# Designing a minibinder against a flavodoxin family protein

The surface covered by this binder combines a partly charged, partly hydrophobic helix, a neighbouring strand and an arginine-rich loop. It belongs to a flavodoxin family protein from Eubacteriales, possibly one domain of it.

Target sequence: MDMKVVVITGSGRRRGTSSYLADEFIRGCIENGNEVFRFDSAFMKVNPCIGCNRCRKEGICGWKDDFQTLVPHLLEADEVAFVTPVYYMCMTAQLKMTIDRMYQLEKTDGFRGDKKFIVLSSAWDCNESVFDPLMNTVKNFCKFLRWNYGGSVLAAGVDAREEIERTSYGRDAYELGRQQ

The starting binder, 68 residues long: DEVERKLRALLRKVENGEALTKEEVREFFRLRRAYLDTLPDDAPPPSIGSSSDVGDVSRAYRQNLRKQ

In silico complex, binder last:
């Protein structure tokens, strides 16, 4: 394919299980001929949205941080993927801060509609219902933006890199990437 | 170290405008993972293995596909 894919991660753990899923998904995307921009929220300087509405009043957000590097990629993207562990029932705080900053793009041409949306996540809990609050949140986000939900990899029962490597979840993430 | 050296060598190919093969893309991800796994989680973002490098590798591989 000849698509532009943005992958936004939320983990602050370099050896994290969701980071492994991101690596495998991205490798699949690239091997299928897609251009990829990866944004690792937890390792970037992203300030939280403070609700000031400066973006609506003045046309630009007041924060001058790493989120600005993500903006052109989000506008040009054919696909957006969120990759996060489950931290305390949902995504990491770092990913949520990046998502909140997208409010500035809501009225900008190219942001809403016509994008595919992918979710990859991992959790130490073996009970697959651990993903329910996360998936409800991100699917409602997807629907609100009129993006097209394109699937997920939800890796339950994994806490360490070595554990997830012994499962099929890495292959599932790679194959999902290859389908893009 | 050896992982970092090999990773830098691959990235120099990309900086020089050389296309990457599928095998070189796989090697990049293996080396990047091995390199990043050596860093403490609170270390500053490294200059190699970054999001920019992933983007550059993706473009270098697309360049190879165009030549085929």
């Amino acid at each position: 394919m000849d698509m532009k894919v943005v992958v936004i991660t939320g983990s602050g753990r370099r050896r994290g299980t969701s980071s492994y899923l991101a690596d495998e998904f991205i490798r699949g995307c690239i091997e299928n001929g897609n251009e990829v921009f990866r944004f690792d929220s937890a390792f970037m300087k992203v300030n939280p949205c403070i609700g000031c509405n400066r973006c609506r009043k003045e046309g630009i957000c007041g924060w001058k941080d790493d989120f600005q590097t993500l903006v052109p990629h989000l506008l040009e993207a054919d696909e957006v993927a969120f990759v996060t562990p489950v931290y305390y029932m949902c995504m990491t705080a770092q990913l949520k801060m990046t998502i909140d900053r997208m409010y500035q793009l809501e009225k900008t041409d190219g942001f809403r509609g016509d994008k595919k949306f992918i979710v990859l996540s991992s959790a130490w809990d073996c009970n697959e219902s651990v993903f329910d609050p996360l998936m409800n949140t991100v699917k409602n986000f997807c629907k609100f933006l009129r993006w097209n939900y394109g699937g997920s990899v939800l890796a339950a029962g994994v806490d360490a890199r070595e554990e997830i490597e012994r499962t099929s979840y890495g292959r599932d993430a790679y194959e999902l990437g290859r389908q893009q | 170290d050896e992982v970092e050296r090999k990773l830098r060598a691959l990235l120099r190919k990309v900086e020089n405008g050389e296309a990457l093969t599928k095998e070189e893309v796989r090697e990049f991800f293996r080396l990047r993972r091995a390199y990043l796994d050596t860093l403490p989680d609170d270390a500053p973002p490294p200059s190699i293995g970054s999001s920019s490098d992933v983007g550059d590798v993706s473009r270098a591989y697309r360049q190879n596909l165009r030549k085929q």

The binder's second helix lies along target residues Y20 to E31. The loop that follows meets target R14, and the third helix covers target I30 through R38. Each step alters the working design, meaning the best one so far. All structures and effects here are a model's predictions, plausible but untested by experiment.

## 1. G55→D

Changing binder G55 to aspartate brings a large predicted loss. The glycine, in the third helix, only grazes target V36, and the variant cannot be placed reliably on the target. There may be too little room here for a charged side chain. G55 stays.

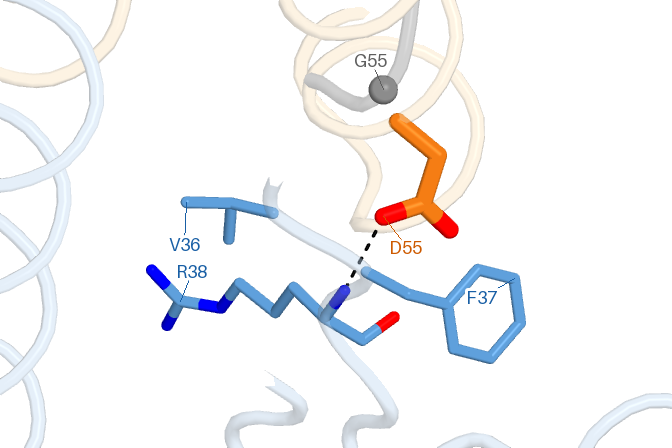
G55→D near target V36, F37 and R38, with the old side chain gray, the new one orange and target residues blue. Dashes in these pictures mark polar contacts in a single prediction; the text counts only contacts that most of the models share.

## 2. D37→Q

Predicted affinity falls sharply with D37→Q. At the end of the second helix, binder D37 forms salt bridges with target R15 and R161. Glutamine is longer and neutral, and the model finds no dependable binding arrangement for it. The lost charge pairing is a likely cause, and the change is dropped.

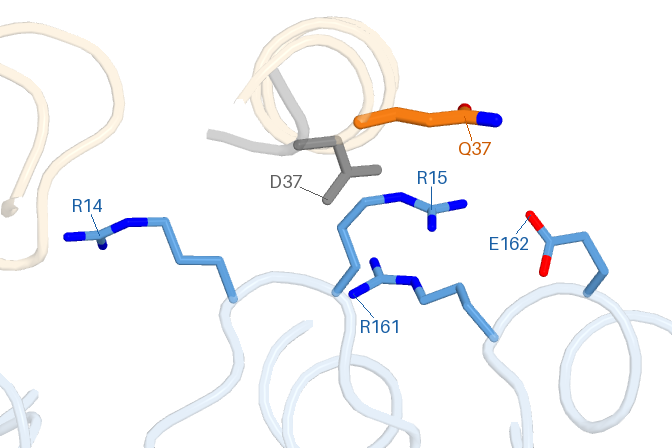
D37→Q with target R14, R15, R161 and E162.

## 3. R33→T

R33→T gives a predicted loss. From the second helix, binder R33 rests against target Y20 and R161 and pairs with target D23 and E24. The variant's placement is uncertain, but a short, neutral threonine presumably cannot reach those acids. The working design keeps arginine.

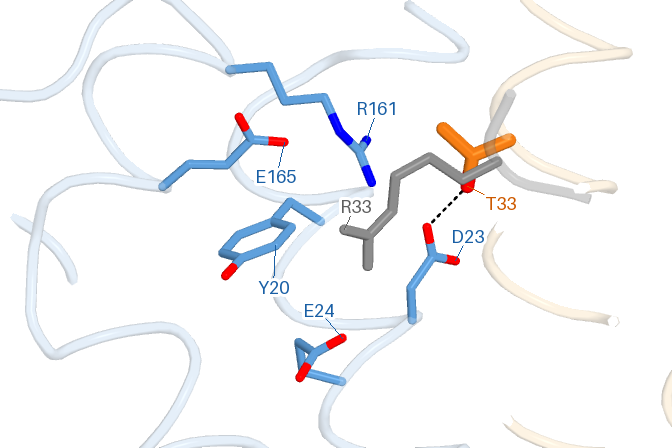
R33→T with target Y20, D23, E24, R161 and E165.

## 4. R62→Q

With R62→Q, predicted affinity rises. Binder R62, in the third helix, makes salt bridges with target D2 and E35. Glutamine instead hydrogen bonds to target D2 and the backbone of G33, while still lying against E35. A compact amide may fit this edge better than a long cation, even with acids nearby. Q62 is carried forward.

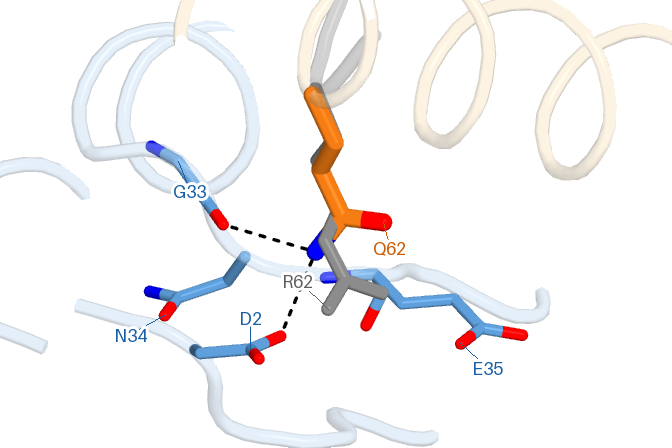
R62→Q with target D2, G33, N34 and E35.

## 5. L39→M

Methionine in place of binder L39 lowers predicted affinity. The leucine sits in the loop and leans on target R14. Methionine gives up that contact, while its backbone hydrogen bonds to target R15 and binder D41 gains contacts with both arginines. The added bonds may not make up for the lost packing. L39 is retained.

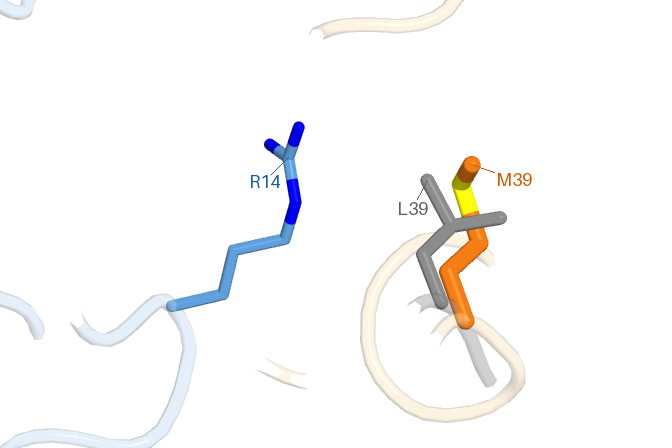
L39→M beside target R14.

## 6. R33→Y

The change R33→Y produces a large predicted loss. In the working design, binder R33 pairs with target E24 despite the like charge of nearby target R161. Tyrosine would remove both the repulsion and the salt bridge, and no reliable complex emerges. The salt bridge appears to matter more, and R33 stays.

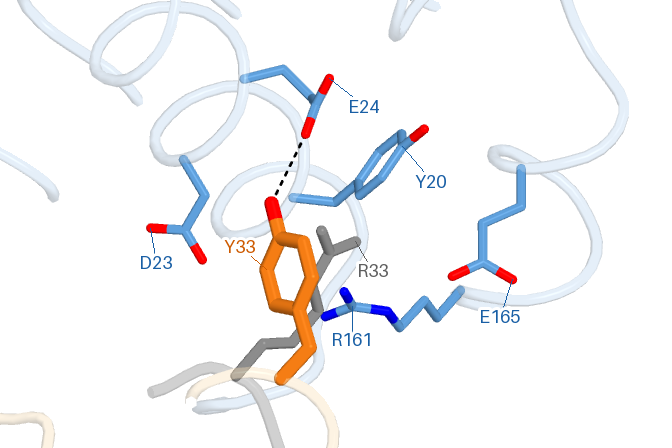
R33→Y with target Y20, D23, E24, R161 and E165.

## 7. K22→L

K22→L yields a predicted gain. At the start of the second helix, binder K22 touches target E31 but brings its positive charge close to target R178. Leucine keeps the contact without that repulsion, which probably explains the benefit. Other contacts shift too: the binder loop gains backbone hydrogen bonds, and binder R66 loses a salt bridge with target D2. L22 joins the working design.

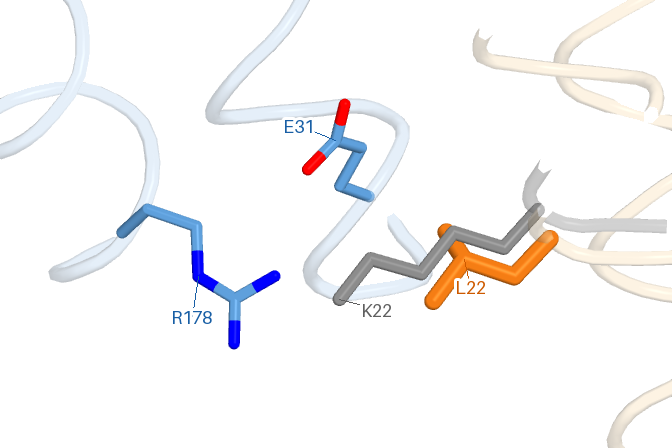
K22→L with target E31 and R178.

## 8. S51→A

Predicted affinity rises with S51→A. In the third helix, binder S51 hydrogen bonds to target D40 and the backbone of R38. Alanine keeps only the packing against target R38. Elsewhere, binder D37 regains its salt bridge with target R15 and some backbone hydrogen bonds disappear. The serine's bonds may barely repay the cost of taking a hydroxyl out of water, and alanine generally favors helices. A51 is kept.

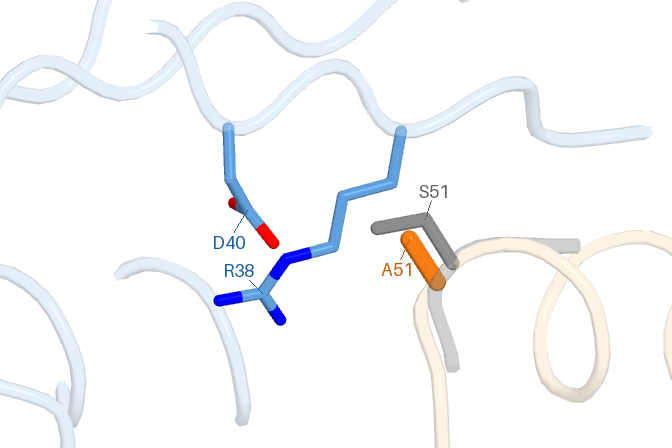
S51→A with target R38 and D40.

## 9. L36→I

Swapping binder L36 for isoleucine causes a steep fall in predicted affinity. Both side chains, late in the second helix, lie against target R14, and binder P46 now touches it too, so the contacts do not explain the loss. Isoleucine branches close to the backbone and might disturb the helix. L36 remains.

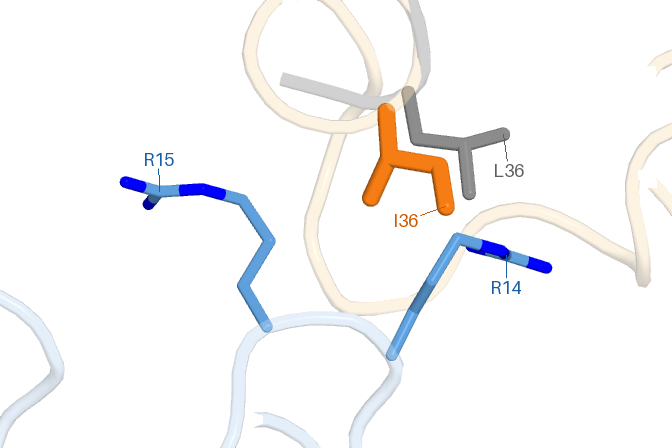
L36→I with target R14 and R15.

## 10. S52→A

S52→A leaves predicted affinity essentially unchanged. Neither serine nor alanine at this position in the binder's third helix makes a lasting contact with the target, which fits the neutral result. The working design keeps S52.

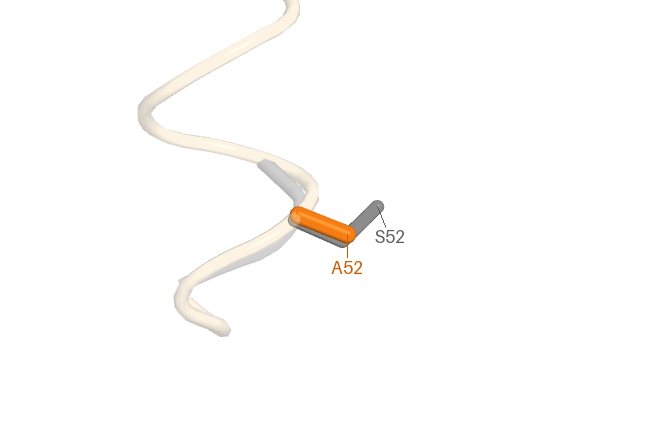
S52→A, with no target residue close enough to be drawn.

## 11. R33→W

A large predicted loss follows R33→W. Binder R33 touches target Y20 and pairs with E24. Tryptophan spreads across target R15, Y20, D23 and R161 but cannot form that salt bridge. Binder D41 also trades hydrogen bonds to the target backbone for a salt bridge with target R15. Broader contact seems a poor substitute for arginine's charge, and the change is discarded.

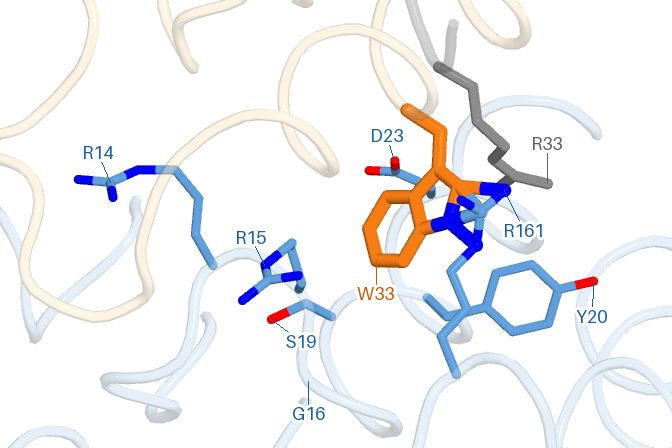
R33→W among target R14, R15, Y20, D23 and R161.

## 12. P40→W

P40→W lowers predicted affinity greatly. The backbone of binder P40 hydrogen bonds to target R14, whereas tryptophan only brushes that residue. Proline's ring restricts the backbone and may hold the loop in the shape this bond requires. P40 stays.

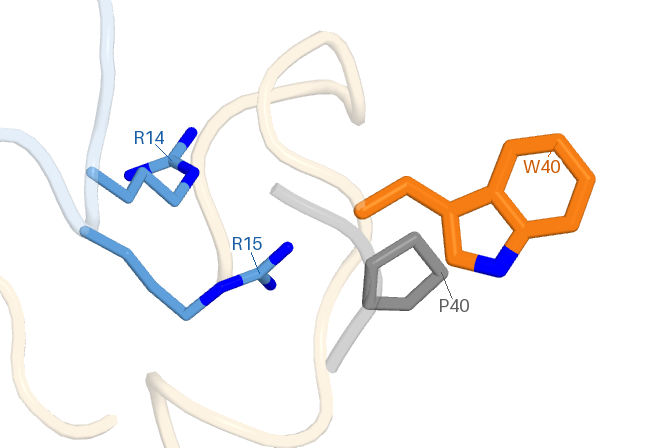
P40→W with target R14 and R15.

## 13. L22→I and L36→I

Together, L22→I and L36→I give a large predicted loss. Binder I22 meets target E31 as leucine does, but I36 only skims target R14 and R15. Binder D37 loses its salt bridge with target R15, and binder Y61 leaves target G33. L36→I alone gives a large loss in step 9 and could account for this one, so the effect of I22 is unknown. Neither is kept.

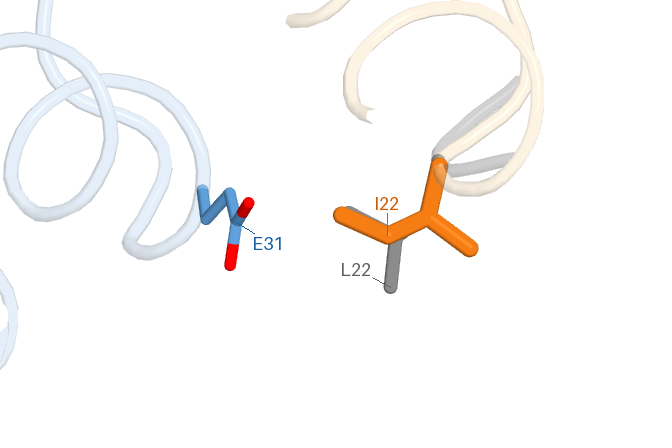
L22→I beside target E31.

## 14. D37→E

Predicted affinity falls with D37→E. Binder D37 pairs with target R15 and R161. Glutamate loses those salt bridges and approaches the like charge of target E165, while binder R33 and L36 lose packing on target Y20 and R14, respectively. Along with step 2, this suggests that the position needs a short side chain as well as a negative charge. D37 is retained.

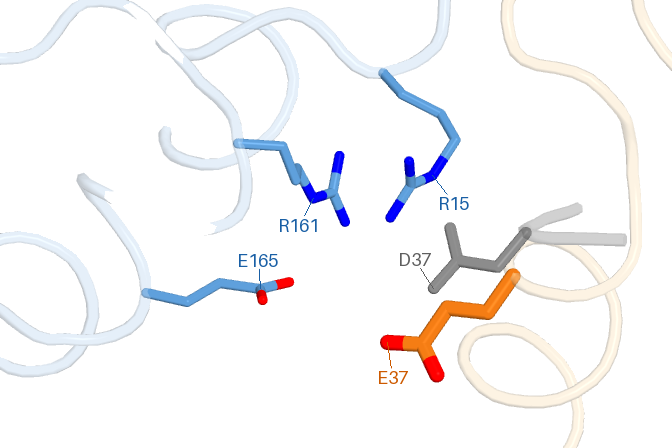
D37→E with target R15, R161 and E165.

## 15. L22→W and P45→S

Combining L22→W with P45→S results in a large predicted loss. In the working design, binder L22 rests on target E31 and binder P45, in the loop, on target F43. The variant has no trustworthy modelled position. Tryptophan may crowd the interface, or serine may loosen the loop, but their effects cannot be separated. Both are dropped.

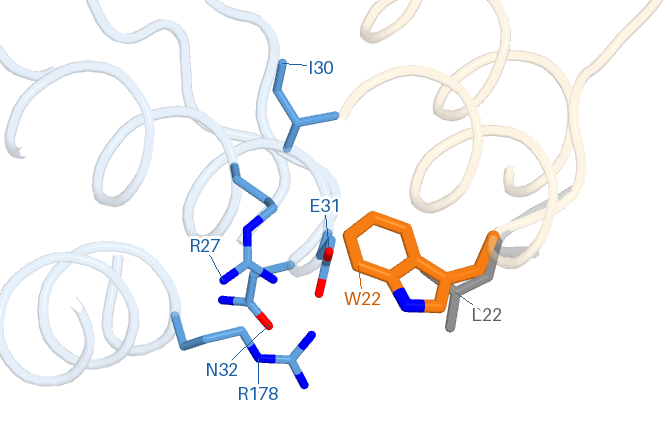
L22→W, with the variant laid onto the earlier design's pose, near target R27, I30, E31, N32 and R178.

## 16. R33→F

With R33→F, predicted affinity drops steeply. Phenylalanine lies against target D23 and R27, giving up arginine's contacts with target Y20 and E24. Binder D37 loses its salt bridge with target R161, and binder D41 and A43 lose hydrogen bonds to target R14. Every replacement tried here lacks a positive charge, which supports a role for the pairing with target E24. R33 stays.

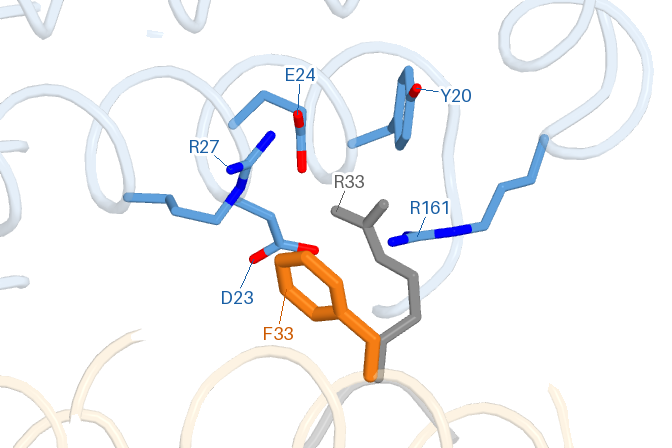
R33→F with target Y20, D23, E24, R27 and R161.

## 17. L65→V

Shortening binder L65 to valine brings a predicted loss. Near the end of the third helix, leucine just reaches target G33, while valine makes no steady contact. So light a touch hardly explains the result, though valine's weaker preference for helices may contribute. L65 remains.

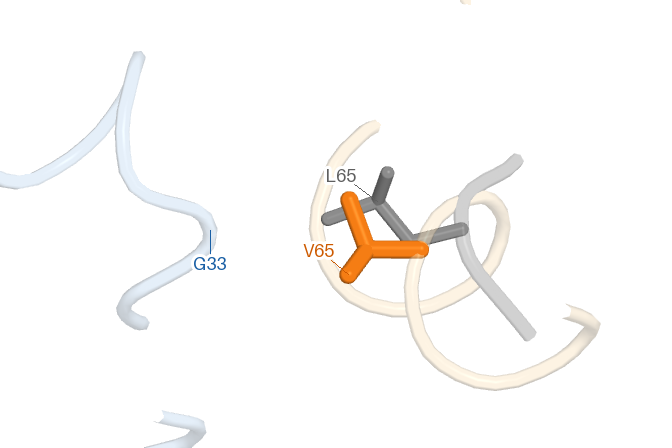
L65→V near target G33.

## 18. I48→L and V54→I

The pair I48→L and V54→I raises predicted affinity. Binder position 48, in the loop, has no persistent target contact before or after. In the third helix, binder V54 lightly touches target I26 and I30, and isoleucine extends that touch to target V36 and R38. Binder L36 trades packing on target R14 for a backbone hydrogen bond, and binder D41 moves its salt bridge from target R13 to R15. Better filling of a hydrophobic patch is plausible, but neither change is tested alone. Both are carried forward.

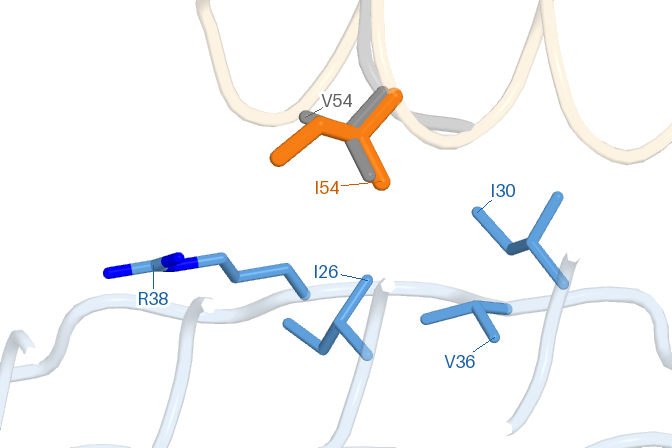
V54→I with target I26, I30, V36 and R38.

## The final design

The best design overall carries K22→L, I48→L, S51→A, V54→I and R62→Q. It shows a large predicted gain over the start, and its interface is modelled with confidence.

Final sequence: DEVERKLRALLRKVENGEALTLEEVREFFRLRRAYLDTLPDDAPPPSLGSASDIGDVSRAYQQNLRKQ

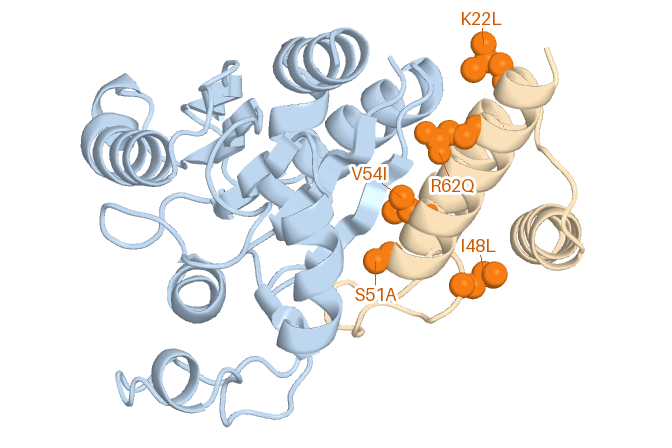
The whole final complex, with the target pale blue, the binder pale orange and side chains that differ from the start as orange spheres.

## What this target wants from a binder

The predictions favor precisely placed charges on the binder's second helix: arginine at 33 for target E24, and a short aspartate at 37 for target R15. Threonine or aromatic rings at 33, and glutamine or glutamate at 37, all lower predicted affinity. Binder R26, R32 and R59 also pair with target E31, D23 and E35, respectively, though they are never varied.

Around target R14, the predictions favor keeping binder L36, L39 and P40, whose backbones hydrogen bond to it in the final model. Isoleucine at 36, methionine at 39 and tryptophan at 40 are best avoided. The hydrophobic patch at target I26 and I30 is covered by binder F29, also unvaried, and lightly by I54, which is favored in combination with L48.

Elsewhere, neutral side chains fare well in the model: leucine at binder position 22 near target R178, alanine at 51 against target R38, and glutamine at 62 beside target D2 and G33. Even light contacts deserve care, since the predictions prefer glycine to aspartate at 55 and leucine to valine at 65.